Q: An arginine stands on a strand of the target, near a helix dotted with acidic side chains. The protein is a PsbP C-terminal domain-containing protein from Flavobacteriaceae, possibly just one domain of it, and the binder is a nanobody.

The target sequence: MKKYILLHLLILLASCATNLKVKQKENTVLENQLNSLEYKLVLPENWHSFLDIHREIGYKPIGQNSKYPDIQIQVRTIPKTKDTNLTLSEVVAKESTNKRFVTDYFREETIIETKFGKTYIVDEKFNMNLKYHIIRHMYFEYNLSFYSYSYYANSASFNKYIDDYGVMFESLKFN

The starting nanobody: QVQLQESGGGLVQPGGSLRLSCAASGTIRRFFGMGWYRQAPGKERELVASIYESGSIIYAESVEGRFTISRDNVKNTLYLQMNSLKPEDTAMYYCRDFFSESWGQGTQVTVSS

How do they meet?

A: Numbering each chain sequentially, that arginine is the target's Arg136, and it pairs with Glu53 of the nanobody's CDR2. CDR2 also lies against the helix carrying Asp163, CDR1 covers the strand around Ile112, and CDR3 reaches from the helix to the loop at Lys115. All structures and binding effects here, however believable, are computed rather than measured.

Q: What happens when the nanobody's Gly33 goes to Tyr?

A: The candidate is a better predicted binder. This CDR1 glycine has no steady contact, whereas tyrosine rests on the target's Gly166, Val167 and Glu170 and hydrogen-bonds to Glu170. Glu53 also gains contact with Ile162. The ring probably fills vacant space over the helix. This becomes the incumbent, the best design so far and the base for further mutations.

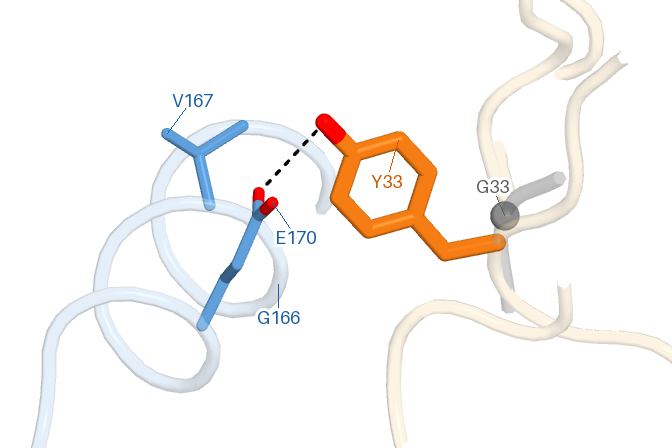
Gly33 to Tyr beside Gly166, Val167 and Glu170, with the old side chain gray, the new one orange and the target's residues blue. The close-ups each come from a single predicted structure, whose polar contacts are dashed; a bond that most other predictions lack is treated as absent in the text.

Q: And Glu53 to Asp, in CDR2?

A: It is predicted to bind far worse. Glutamate forms a salt bridge with the target's Arg136, touches Ile162 and makes a backbone hydrogen bond to Asp163. With aspartate, the nanobody cannot be placed reliably. The charge is unchanged, so the shorter reach may be the trouble.

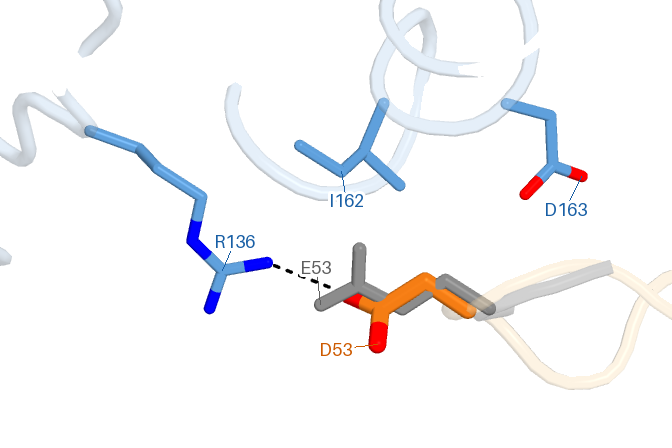
Glu53 to Asp, with the target's Arg136, Ile162 and Asp163.

Q: What about Tyr52 to Gln, Ser56 to Asp and Ser100 to Gly together?

A: That makes a much poorer predicted binder, with no dependable pose. In the incumbent, Tyr52 lies on the target's Asp163 and Val167, Ser56 hydrogen-bonds to Asp163, and Ser100 touches Thr114. Losing the ring or setting an acid beside Asp163 could each hurt, but the effects cannot be separated.

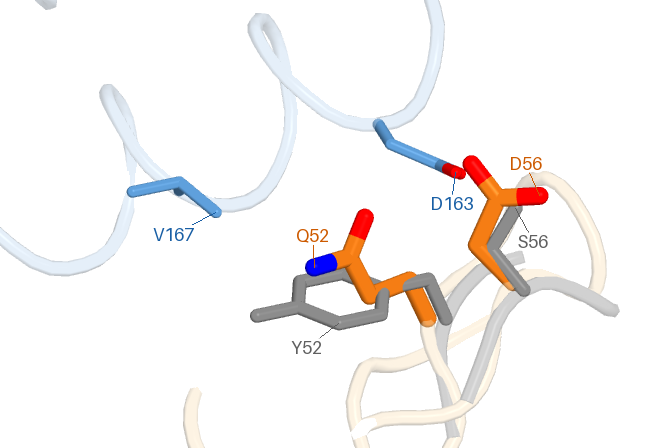
Tyr52 to Gln and Ser56 to Asp, overlaid on the incumbent's pose near Asp163 and Val167.

Q: How does Phe98 to Ala fare?

A: Predicted binding is far worse. This CDR3 phenylalanine leans on the target's Glu170, and the alanine version has no trustworthy placement. That contact seems modest for such a loss, so the ring may also support the loop's shape.

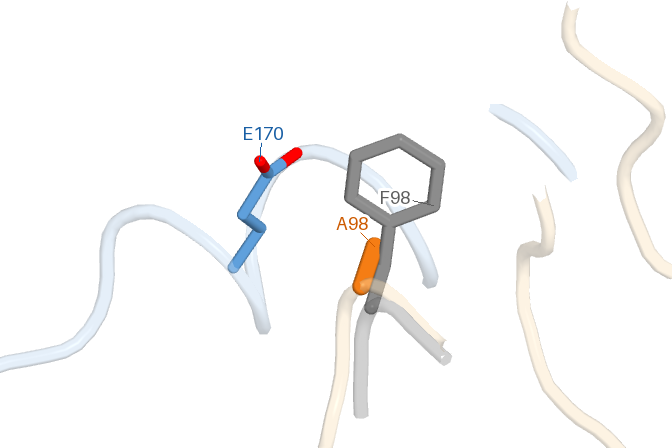
Phe98 to Ala, overlaid on the incumbent's pose beside Glu170.

Q: Suppose Tyr52 goes to Phe, Ser56 to Ala and Ser100 to Thr.

A: The result is a poorer predicted binder. Phe52 keeps the contacts with the target's Asp163 and Val167 and adds Tyr4, but Ala56 only grazes Asp163, lacking a hydroxyl to bond with it. Thr100 meets Glu113 instead of Thr114, and Glu53 leaves Ile162. The missing hydrogen bond is one possible cause among several.

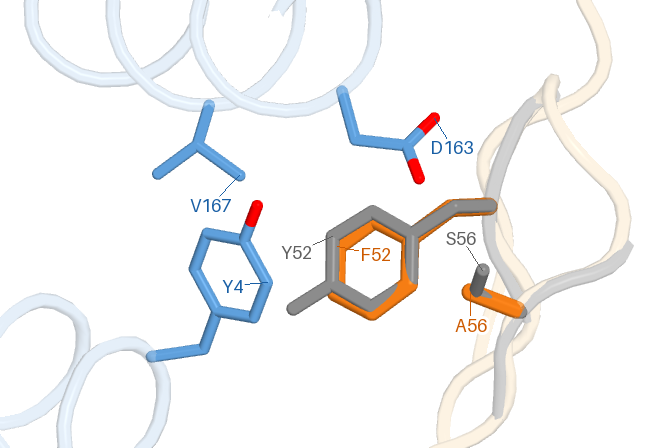
Tyr52 to Phe and Ser56 to Ala near Tyr4, Asp163 and Val167, with the old binder laid onto the new pose.

Q: Take Arg29 to Gly, Tyr33 to Asn and Phe99 to Ile.

A: This candidate is predicted to bind much worse, and its pose shifts. Position 29 loses its contact with the target's Thr110. Asn33 still hydrogen-bonds to Glu170 but no longer covers the helix. Ile99 keeps the backbone bond with Lys115 and the contact with Phe169, while trading Met138 and Gly166 for Thr114. Hydrogen bonds apparently cannot make up for the combined loss of packing.

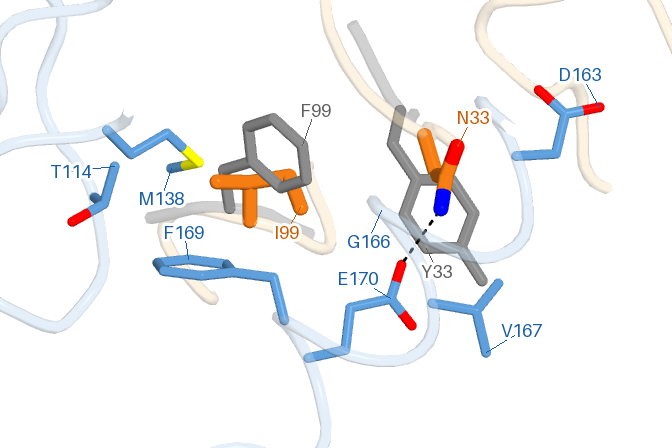
Phe99 to Ile and Tyr33 to Asn, with target residues including Thr114, Met138, Gly166, Phe169 and Glu170.

Q: And Tyr52 to Leu with Asp97 to Phe?

A: A far poorer predicted binder results, and its position on the target is uncertain. Leucine replaces the flat ring lying on the target's Asp163 and Val167. Asp97 only brushes Glu113, though a bulky replacement might disturb CDR3. Either mutation could be responsible.

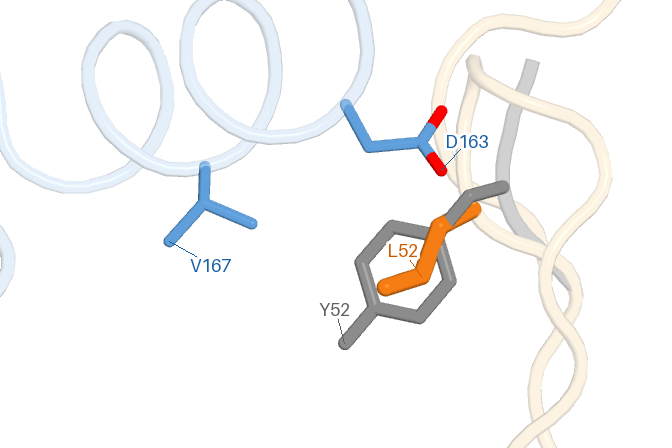
Tyr52 to Leu, overlaid on the incumbent's pose near Asp163 and Val167.

Q: What if Tyr52 to Leu comes with Arg30 to Asn and Asp97 to Gly?

A: That too is predicted to bind far worse, with no convincing pose. The incumbent's Arg30 sits near the like-charged Arg136 of the target, but any relief from removing it fails to show. Leu52 is a suspect, although both candidates carrying it also lose Asp97.

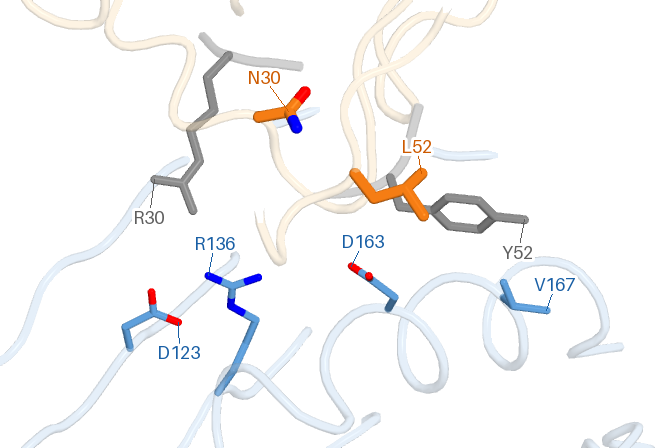
Tyr52 to Leu and Arg30 to Asn, with Asp123, Arg136, Asp163 and Val167.

Q: What does Glu53 to Arg do?

A: It gives a much poorer predicted binder that cannot be positioned with confidence. A positive charge replaces the partner of the target's Arg136, so repulsion is likely. Taken with the aspartate result, this suggests that the position needs both negative charge and sufficient length.

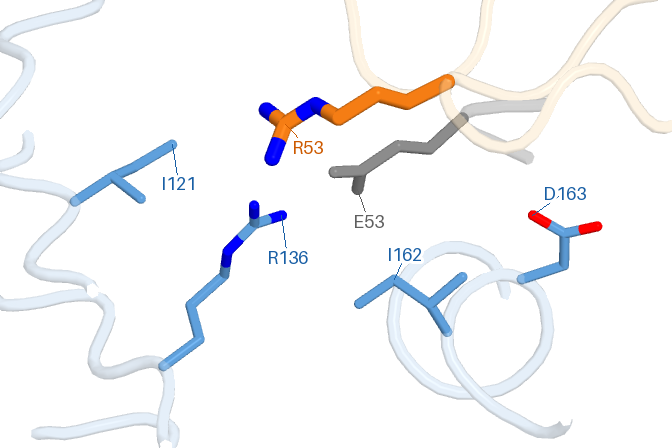
Glu53 to Arg, overlaid on the incumbent's pose among Ile121, Arg136, Ile162 and Asp163.

Q: How about Phe99 to Pro, in CDR3?

A: The nanobody is predicted to bind worse, in a shifted pose. Proline keeps the target's Met138 and Phe169 and gains Ile112 and Thr114, but loses Gly166 and the backbone bond with Lys115, plausibly because it has no amide hydrogen. Phe32 picks up Arg136, Met138 and Tyr165, while Tyr33 leaves Gly166 and Val167, and Tyr52 also leaves Val167. The new contacts seem not to repay the looser hold on the helix.

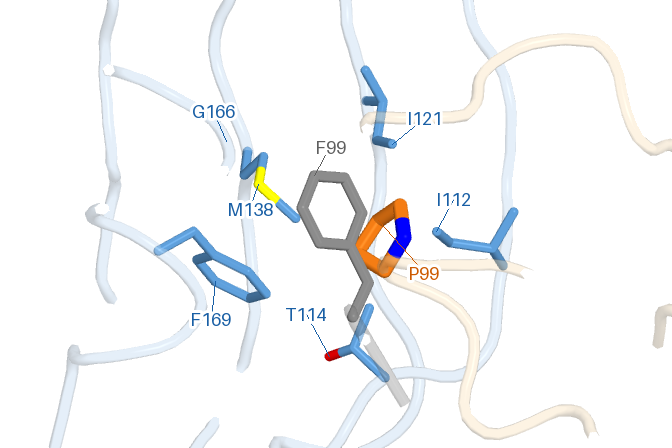
Phe99 to Pro, with Ile112, Thr114, Ile121, Met138, Gly166 and Phe169.

Q: And Glu53 to Arg paired with Phe98 to Tyr?

A: The pair is predicted to bind far worse, and no reliable pose emerges. Arg53 alone does much the same, presumably by opposing the target's Arg136, so this says little about tyrosine as a neighbour for Glu170.

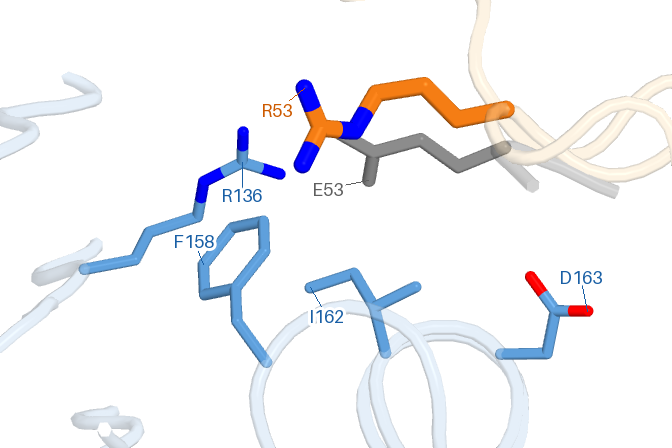
Glu53 to Arg, overlaid on the incumbent's pose near Arg136, Phe158, Ile162 and Asp163.

Q: What comes of Tyr52 to Arg and Ser100 to Lys?

A: This is a poorer predicted binder. Arg52 touches the target's Asp163 without forming a salt bridge, and gives up Val167. Lys100 adds Glu113 to its Thr114 contact, also without a salt bridge. Meanwhile Glu53 loses Ile162 and Ser56 loses its hydrogen bond to Asp163. Merely putting positive charges near acids appears insufficient.

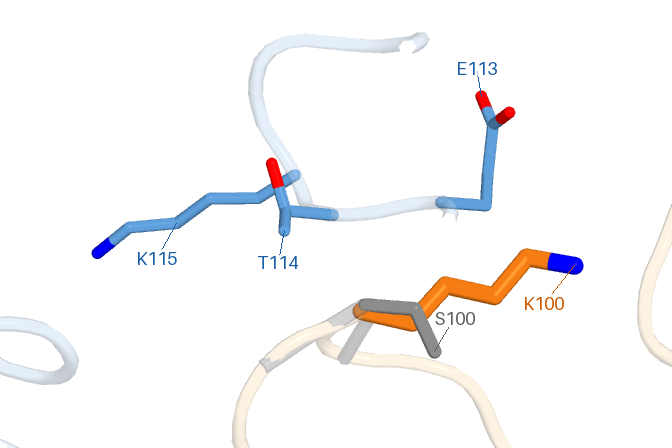
Ser100 to Lys, beside Glu113, Thr114 and Lys115.

Q: Consider Ser56 to Arg with Phe99 to Tyr.

A: The combination is predicted to bind better and becomes the incumbent. Arg56 turns serine's hydrogen bond with the target's Asp163 into a salt bridge, although Glu53 loses its backbone bond to that residue. Tyr99 preserves phenylalanine's contacts with Met138, Gly166 and Phe169 and the backbone bond with Lys115. The charge pair is a plausible source of the gain, but neither mutation is seen alone.

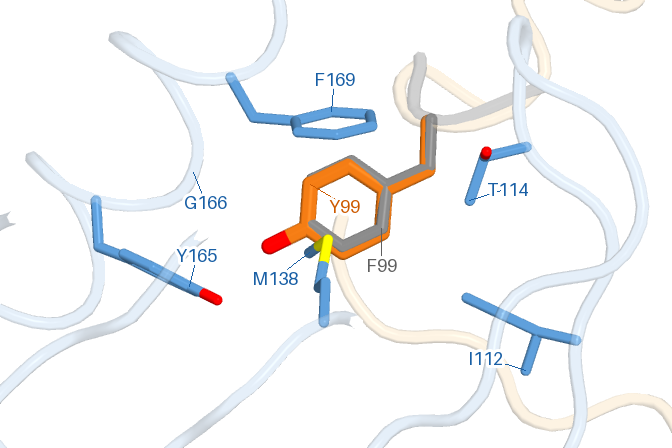
Phe99 to Tyr, among Ile112, Thr114, Met138, Tyr165, Gly166 and Phe169.

Q: What about Phe32 to Ile, Tyr52 to Leu and Ser100 to Glu?

A: They yield a far poorer predicted binder with no settled pose. The mutations remove Phe32's ring from the target's Ile112 and Ile121, remove Tyr52's from the helix, and put an acid by Thr114, next to Glu113. Leu52 again accompanies a large drop, now with Asp97 intact, but it still shares the suspicion.

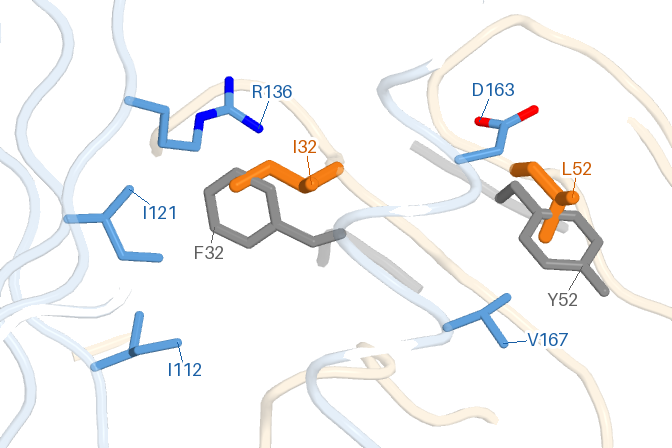
Phe32 to Ile and Tyr52 to Leu, with Ile112, Ile121, Arg136, Asp163 and Val167.

Q: And Arg29 to Ser, Phe31 to Leu and Ile58 to Lys?

A: This candidate is a better predicted binder and takes over as incumbent. Arg29 only skims the target's Ile112 and Glu113 in the preceding incumbent, whereas Ser29 sits against Thr110 and hydrogen-bonds to it. The nanobody's Thr27 gains contact with Ile111 and Ile112, plus a backbone bond with Glu113. Positions 31 and 58 make no steady contact before or after. A small side chain may let CDR1 settle onto the strand, though the other mutations could help indirectly.

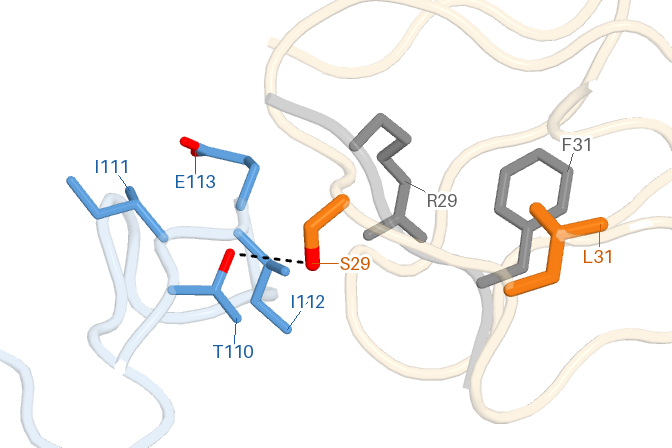
Arg29 to Ser and Phe31 to Leu, beside Thr110, Ile111, Ile112 and Glu113.

Q: Which design comes out best overall?

A: That incumbent, which carries Ser29, Leu31, Tyr33, Arg56, Lys58 and Tyr99. It is predicted to bind far better than the start, with a confidently modelled interface in which Glu53's backbone bond to Asp163 is present again.

Its sequence is: QVQLQESGGGLVQPGGSLRLSCAASGTISRLFYMGWYRQAPGKERELVASIYESGRIKYAESVEGRFTISRDNVKNTLYLQMNSLKPEDTAMYYCRDFYSESWGQGTQVTVSS

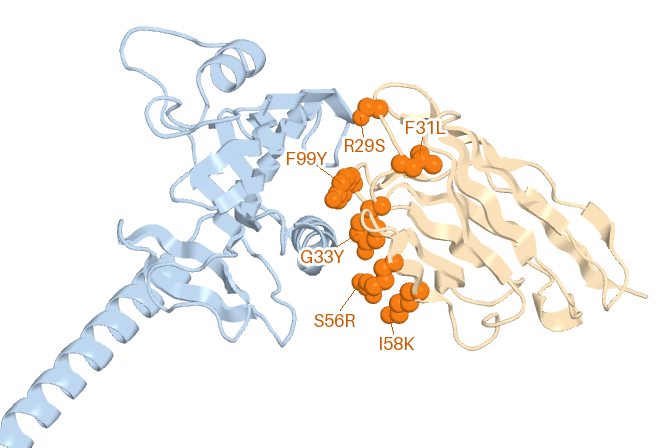
The final complex, with the target pale blue, the binder pale orange and side chains that differ from the start as orange spheres.

Q: What does this target want from a binder?

A: The predictions favor aromatic cover for its helix and hydrophobic strand residues: the nanobody's Tyr33 over Gly166, Val167 and Glu170, Phe98 against Glu170, and a ring at 99 on Met138 and Phe169, with its backbone bonded to Lys115. They also favor Glu53 opposite Arg136. With less certainty, since these change only alongside other mutations, they favor Tyr52 on Val167, Phe32 on Ile112 and Ile121, Arg56 facing Asp163, and a small polar residue at 29 by Thr110. The nanobody's Glu101 also pairs with Lys115, but is never varied.

They disfavor shortening the acid at 53 or reversing its charge, cutting Phe98 down to alanine, placing proline at 99, and combinations that strip the rings from 32, 33 or 52.